Student: The target is an OmpR family DNA-binding response regulator from Sphingobacteriaceae: MKRILVIEDDQDIADIVEYALTEKYMVQTQTDNNLILNSIENFTPDLIMLDNQLGQKNAPEIIKQIKSVDAYKNIPFVLFSGHHDIKRIAIEIDADAYLAKPFSLVDLYSCIDLVLTDCA

The starting nanobody, numbered sequentially, is: EVQLVESGGGLVQAGGSLRLSCVASGITSGLDFMAWYRQPPGNERDWVATIFDDLIRYADSVKGRFTVSRDNAKNTLYLQMNSLEPEDTATYYCWDYWNKIWGQGTLVTVSS

Backbone model:
């Protein structure tokens, strides 16, 4: 099974996304910005889903931190956000895909399958 | 603007049933990611149930007694409450996860 790390500080969104994905994938959620690198090391994800806004940090700051570690810099990631400029932000940080909020379950599965297939 | 209006609350005897409605208005494509919460008198707001597309989750305290349903044609979320207990007495709220909007609440009182 492919391993998906979901980085989202809204516990309700993190919980429902995990619940939706665990039938097909191994899933771990991380809601604490300070524990992201620990989660990546311990879980060894095949894909990272990253919310654009995580408390006082944003996705560019988090991705910069992740990519500062050579072992992690090639892990594909999907940006998900309700920000009206999500496409521009995704290009700016070189995301492998983006998923605009609000999204459906079908959109969620299609996005993940596409990235895992294309980036494999 | 998106607004949520709950209705259907009232006084009911223990063991009875009520059906709550939450009507959404404004610019919305549907009620795709919604919840019911309740606030007992003098207490914090407690999670009751969540619906995300076809996925529905319930709090353990209401599982088997409460049912969430949705009518997208009417932009209405429902909470069917059966086998009501005095502990179910609360103001019930709907919540839209995408729009981050609460309704005004509807009071349910269950008498013994």
């Amino acid at each position: 099974m492919k391993r998906i790390l979901v980085i989202e500080d809204d516990q309700d969104i993190a919980d429902i996304v995990e619940y939706a994905l665990t039938e097909k994938y191994m899933v771990q959620t991380q809601t604490d910005n300070n524990l992201i690198l620990n989660s990546i090391e311990n879980f060894t994800p095949d894909l990272i889903m990253l919310d654009n806004q995580l408390g006082q940090k944003n996705a560019p700051e988090i991705i910069k931190q992740i990519k500062s570690v050579d072992a992690y810099k090639n892990i594909p990631f999907v940006l998900f956000s309700g920000h009206h400029d999500i496409k521009r932000i995704a290009i700016e940080i070189d995301a492998d895909a983006y998923l605009a909020k609000p999204f459906s379950l079908v959109d969620l599965y299609s996005c993940i399958d596409l990235v895992l297939t294309d980036c494999a | 603007e998106v607004q949520l209006v709950e209705s259907g609350g009232g006084l009911v005897q223990a063991g009875g049933s009520l059906r709550l409605s939450c009507v959404a208005s404004g610019i919305t494509s549907g009620l795709d990611f919604m919840a019911w919460y309740r606030q007992p008198p003098g207490n914090e707001r407690d999670w009751v149930a969540t619906i995300f597309d076809d996925l529905i989750r319930y709090a353990d305290s209401v599982k088997g007694r409460f049912t969430v349903s949705r009518d997208n044609a009417k932009n209405t979320l429902y909470l069917q409450m059966n086998s009501l207990e005095p502990e179910d007495t609360a103001t019930y709220y709907c919540w839209d996860y995408w729009n981050k909007i609460w309704g005004q609440g509807t009071l349910v009182t269950v008498s013994s």

All structures and binding effects here are predicted, not measured.

Binder R57, in CDR2, rests against target Y19. Is R57Q worth pursuing for binding?

Tutor: Yes, it is predicted to bind better and becomes the incumbent. Glutamine still meets Y19, so that contact apparently needs no positive charge, though the contacts don't explain the gain.

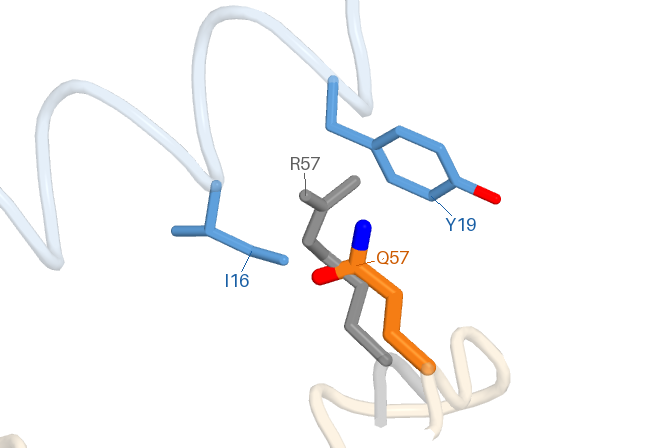
R57Q near target I16 and Y19, with the old side chain gray, the new one orange and target residues blue. These views use one predicted model apiece and draw its polar contacts as dashes; a bond that most other predictions lack is treated as absent in the text.

Student: Q57 touches target Y19, while in CDR3, Y97 lies against target D12 and K100 forms a salt bridge with target D10. Predict the consequence of Q57M+Y97L+K100F.

Tutor: Probably much weaker engagement, with no reliable binding pose. Phenylalanine cannot pair with D10's charge, which may matter, but any of the replacements could be responsible.

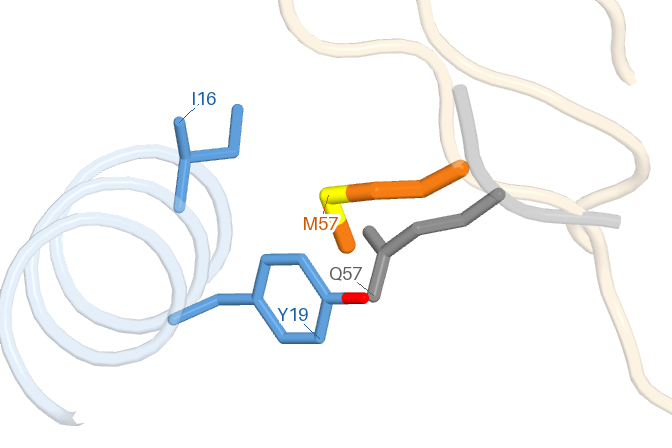
Q57M beside target I16 and Y19.

Student: Binder D32, in CDR1, has no steady contact, Q57 meets target Y19, and Y97 meets target D12. Is binding lost with D32N+Q57R+Y97F?

Tutor: No, the prediction improves, making this the incumbent. N32 hydrogen-bonds to the backbone of target F103, and binder F52 gains target S104. The restored R57 and F97 keep their partners. Asparagine's amide can donate a hydrogen bond where aspartate cannot, a plausible benefit, though no replacement is isolated.

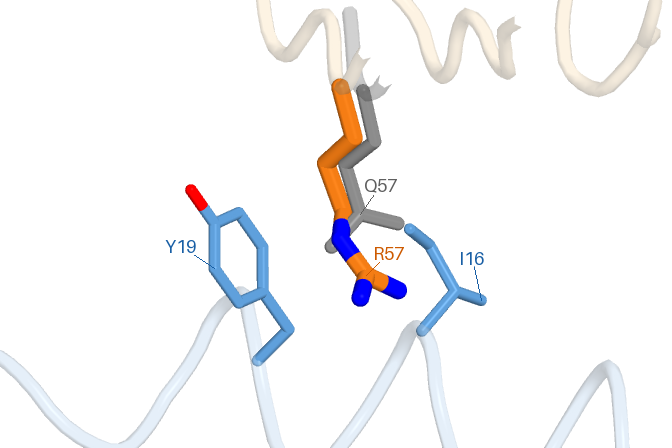
Q57R beside target I16 and Y19.

Student: Binder G30, also in CDR1, makes no lasting contact. Is G30R worth pursuing?

Tutor: Not for binding, which is predicted to be about the same, so the incumbent stays. Arginine reaches target P102, but that contact seems to add little.

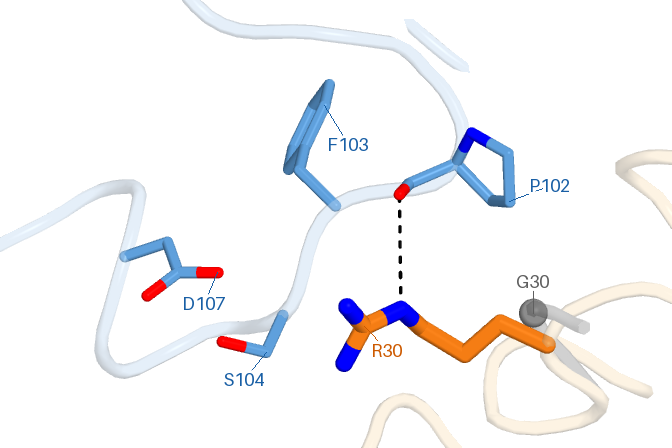
G30R with target P102, F103, S104 and D107.

Student: L55, in CDR2, nestles against target Y19, A20 and L105. What should L55G do to engagement?

Tutor: Probably weaken it greatly. Glycine holds no steady contact and the pose shifts: binder F33 leaves target I13 and I16 for F103 and S104, and N32 loses its hydrogen bond. Leucine likely anchors the binder by filling this hydrophobic patch between helices.

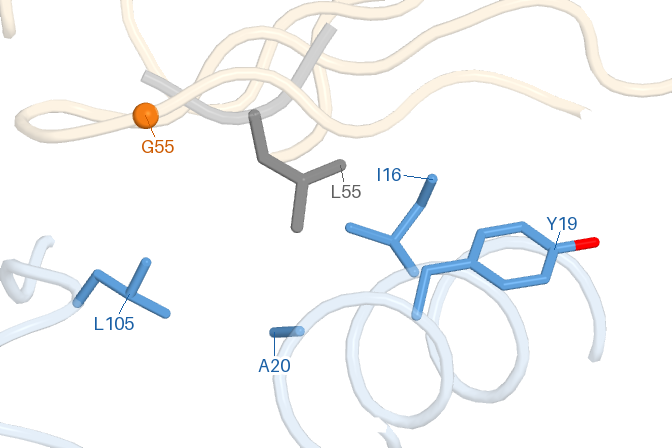
L55G with target I16, Y19, A20 and L105.

Student: F52, in CDR2, contacts target I16, F103, S104 and L105. R57 meets target Y19, and F97 target D12. Is binding lost with F52Y+R57K+F97M?

Tutor: Yes, predicted binding falls sharply, and no dependable pose emerges. Tyrosine's hydroxyl may suit F52's largely nonpolar surroundings poorly, but its effect can't be separated from the others.

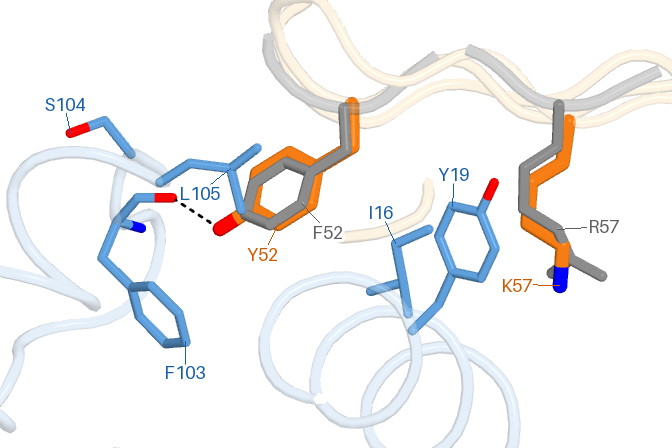
F52Y+R57K with target I16, Y19, F103, S104 and L105.

Student: N32 hydrogen-bonds to the backbone of target F103. Is N32L worth pursuing?

Tutor: No, it is predicted to bind far worse. Leucine only grazes target F103 and S104, and binder F52 loses S104. Leucine is similar in size but has no side-chain hydrogen-bonding group, so the amide probably matters.

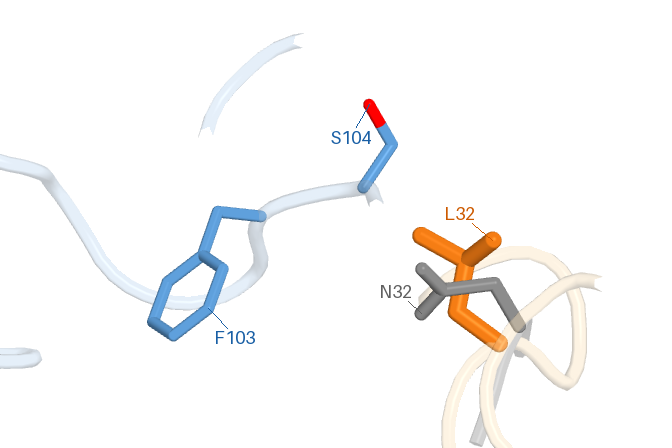
N32L beside target F103 and S104.

Student: Back to L55, against target Y19, A20 and L105. Predict the consequence of L55T.

Tutor: Probably much weaker engagement. Threonine touches target I16, Y19 and A20 but misses L105. Binder Y37 gains a hydrogen bond to target D12, while K100's salt bridge and W98's contact with target I13 disappear. As with glycine, the residue seems too small and insufficiently hydrophobic to span the patch.

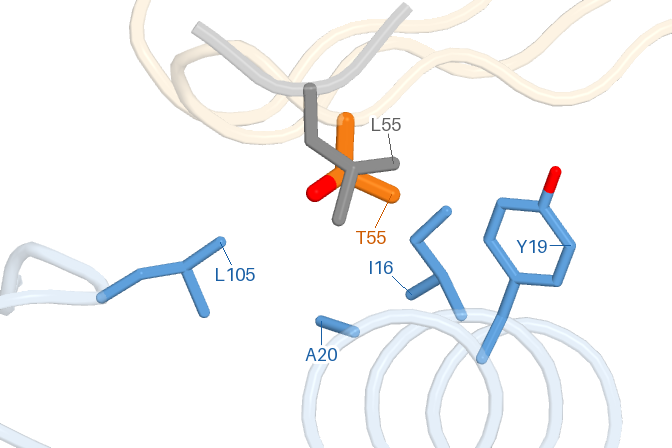
L55T with target I16, Y19, A20 and L105.

Student: W98, in CDR3, covers target I13 and the loop residues K101, P102 and F103. Is binding lost with W98F?

Tutor: Yes, the predicted decline is large, and the pose becomes uncertain. An aromatic ring alone appears insufficient. Tryptophan's broader surface may be needed to bridge helix and loop.

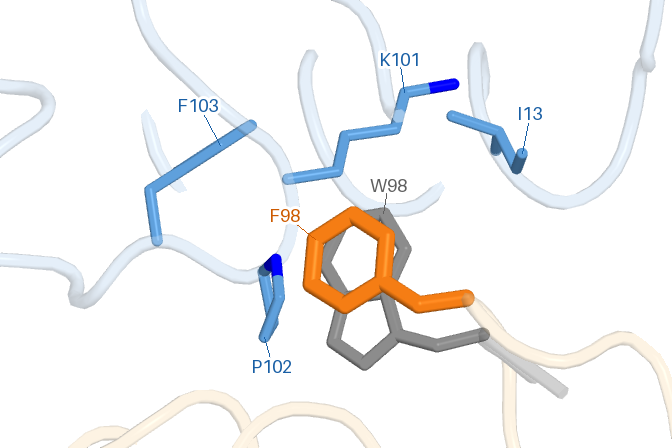
W98F with target I13, K101, P102 and F103.

Student: R57 meets target Y19, F97 meets target D12, and W98 covers target I13 and that loop. Is R57I+F97A+W98Q worth pursuing?

Tutor: No, it is expected to bind far worse, with no trustworthy pose. Losing tryptophan could be enough, given W98F, though the other replacements may contribute.

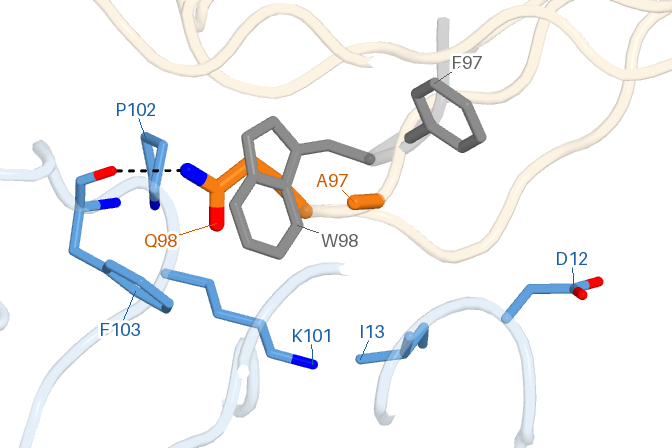
W98Q+F97A with target D12, I13, K101, P102 and F103.

Student: S29, in CDR1, just brushes target P102. F52 contacts target I16, F103, S104 and L105, and R57 target Y19. What should S29Y+F52W+R57I do?

Tutor: Probably weaken engagement. Y29 settles against target P102 and I57 against I16 and Y19. W52 gives up target S104 but adds V17, L108 and a hydrogen bond to F103's backbone. Binder W98 loses target I13, so the added bulk may disturb the fit elsewhere, with no single replacement clearly responsible.

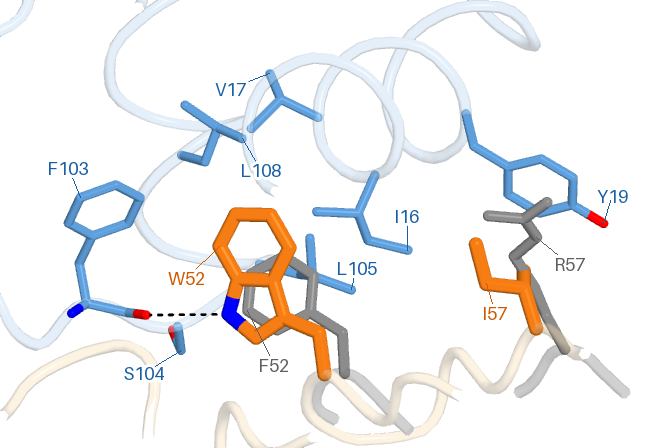
F52W+R57I with target I16, V17, Y19, F103, S104, L105 and L108.

Student: T50, in CDR2, only skims target I16. Is binding lost with T50F?

Tutor: Yes, predicted binding declines. The ring lies against target I16 and Y19, so the contacts don't explain the loss. Crowding is one possibility.

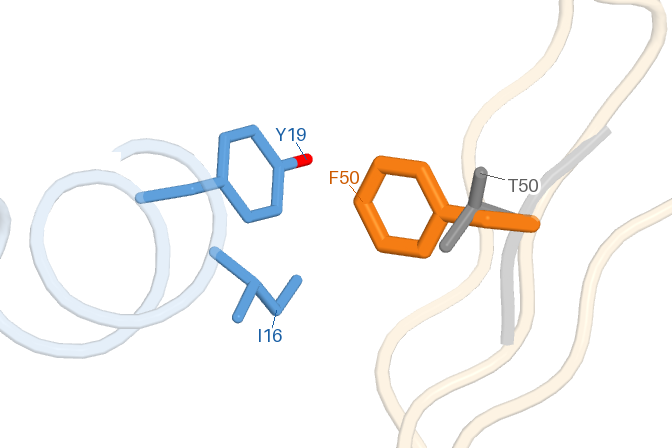
T50F beside target I16 and Y19.

Student: F33, in CDR1, sits against target I13 and I16. F52 contacts target I16, F103, S104 and L105, and R57 target Y19. Is F33N+F52L+R57N worth pursuing?

Tutor: No, it is modelled to bind far worse. N57 keeps target Y19, but N33 merely brushes P102 and F103, and L52 retains only L105. N32's hydrogen bond and F97's contact also go. Removing both rings probably strips away much of the hydrophobic core.

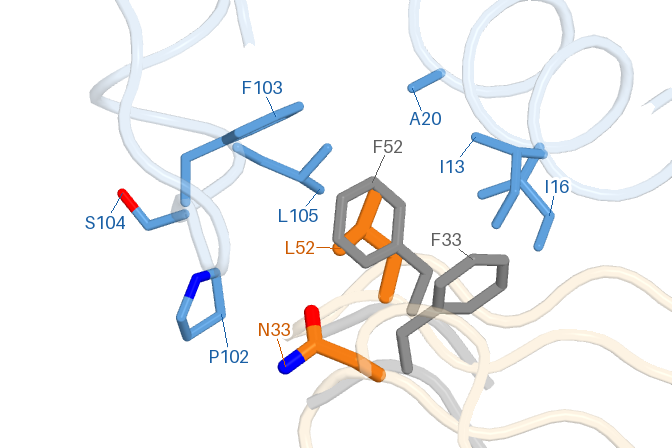
F52L+F33N with target I13, I16, A20, P102, F103, S104 and L105.

Student: N32 bonds to target F103's backbone, F52 sits between target I16 and the F103 to L105 stretch, and F97 meets target D12. Predict the consequence of N32L+F52W+F97L.

Tutor: Probably much weaker engagement, without a convincing pose. N32L is costly even alone, so this says little about the other replacements.

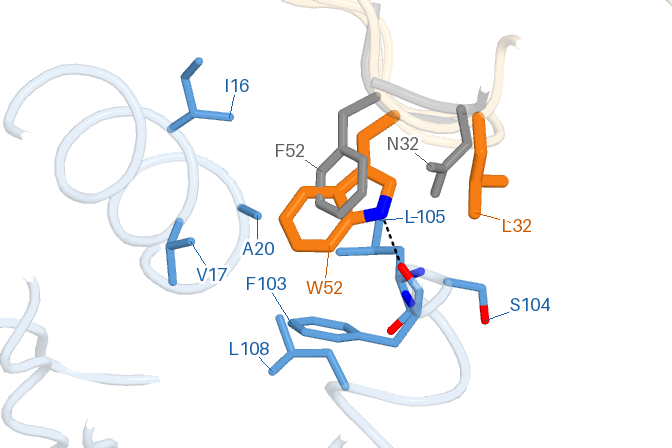
F52W+N32L with target I16, V17, A20, F103, S104, L105 and L108.

Student: L55 contacts target Y19, A20 and L105, and R57 meets Y19. Is binding lost with L55I+R57Q?

Tutor: No, it is predicted to strengthen, and this design becomes the incumbent. I55 keeps leucine's partners, Q57 lightly touches target I16 and Y19, and binder F52 loses target S104. Isoleucine preserves hydrophobic bulk and may fit better, but R57Q helps by itself in the starting design and could account for the gain.

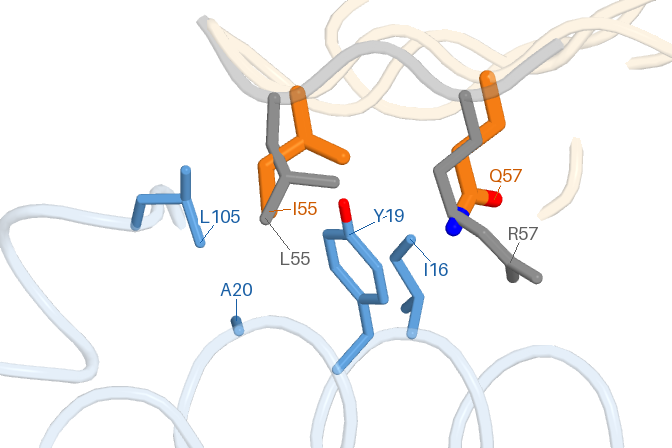
L55I+R57Q with target I16, Y19, A20 and L105.

Student: F52 now contacts target I16, F103 and L105. Its neighbor D53 touches target S104 and L105 and hydrogen-bonds to L105's backbone. Is F52Y+D53S worth pursuing?

Tutor: No, predicted binding is far worse. S53 keeps the hydrogen bond but not the packing. Y52 holds only target I16 and bonds to F103's backbone, while binder N32 loses its bond there. Tyrosine may be competing with asparagine, although either replacement could cause the decline.

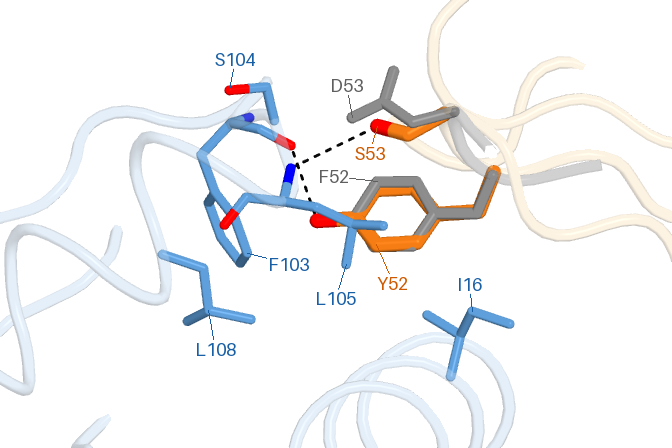
F52Y+D53S with target I16, F103, S104, L105 and L108.

Student: F33 contacts target D12, I13 and I16; F52 target I16, F103 and L105; and I55 target Y19, A20 and L105. What should F33L+F52W+I55E do?

Tutor: Probably weaken engagement greatly. L33 keeps only target I16, and E55 only L105. W52 adds target V17, A20 and a bond to F103's backbone. That apparently cannot offset a smaller residue at 33 and a charge on the hydrophobic patch, though their shares are unknown.

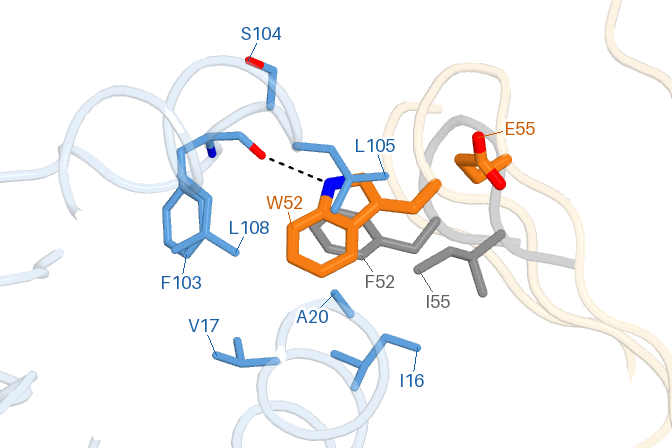
F52W+I55E with target I16, V17, A20, F103, S104, L105 and L108.

Student: N32 bonds to target F103's backbone, I55 spans target Y19, A20 and L105, and F97 meets target D12. Is binding lost with N32Q+I55V+F97L?

Tutor: Yes, it drops steeply in the prediction, and no pose is well supported. A longer amide, a shorter hydrophobic side chain and a missing ring could each spoil the fit.

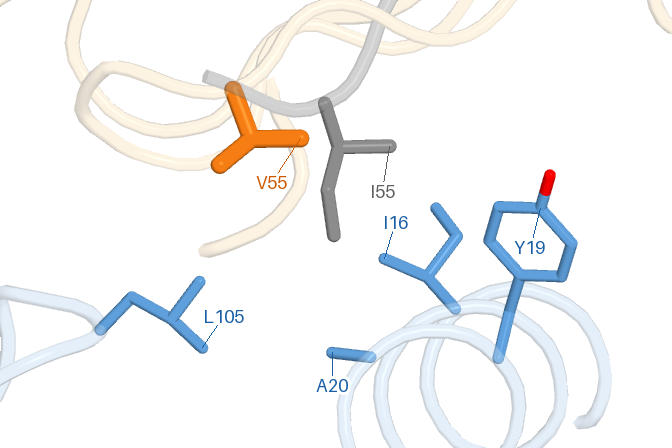
I55V with target I16, Y19, A20 and L105.

Student: Which design is best overall?

Tutor: The one carrying D32N+L55I+R57Q+Y97F, predicted to bind far better than the start, with a confidently modelled interface: EVQLVESGGGLVQAGGSLRLSCVASGITSGLNFMAWYRQPPGNERDWVATIFDDIIQYADSVKGRFTVSRDNAKNTLYLQMNSLEPEDTATYYCWDFWNKIWGQGTLVTVSS

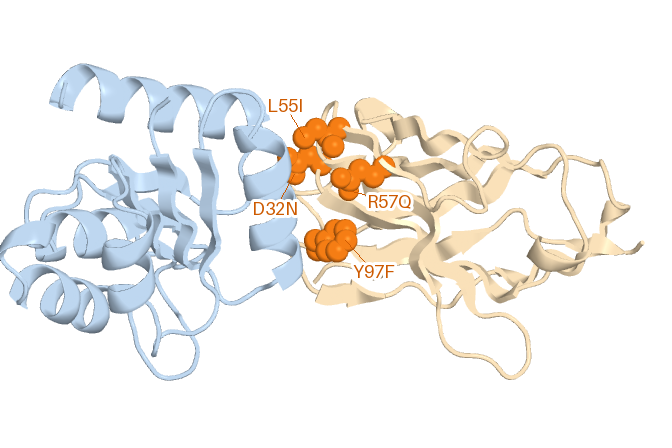
The final complex, with the target pale blue, the binder pale orange and side chains that differ from the start as orange spheres.

Student: What does this target want from a binder?

Tutor: The predictions favor hydrophobic cover for its helices and the adjoining loop: binder F33 against I13 and I16, F52 against I16, F103 and L105, isoleucine or leucine at 55 across Y19, A20 and L105, and W98 bridging I13 and the loop.

Around that, they favor polar partners: N32 for target F103's backbone, D53 for L105's backbone and K100 for D10. Glutamine suits binder position 57, and an aromatic at 97 suits target D12. The evidence for 33, 52, 53, 97 and 100 comes only from combined replacements.

They disfavor small or polar residues at 55, leucine at 32, a smaller ring at 98 and phenylalanine at 50. Every design replacing F52 also fares worse, even when tryptophan reaches more of the target, so extra contact alone doesn't promise better predicted binding.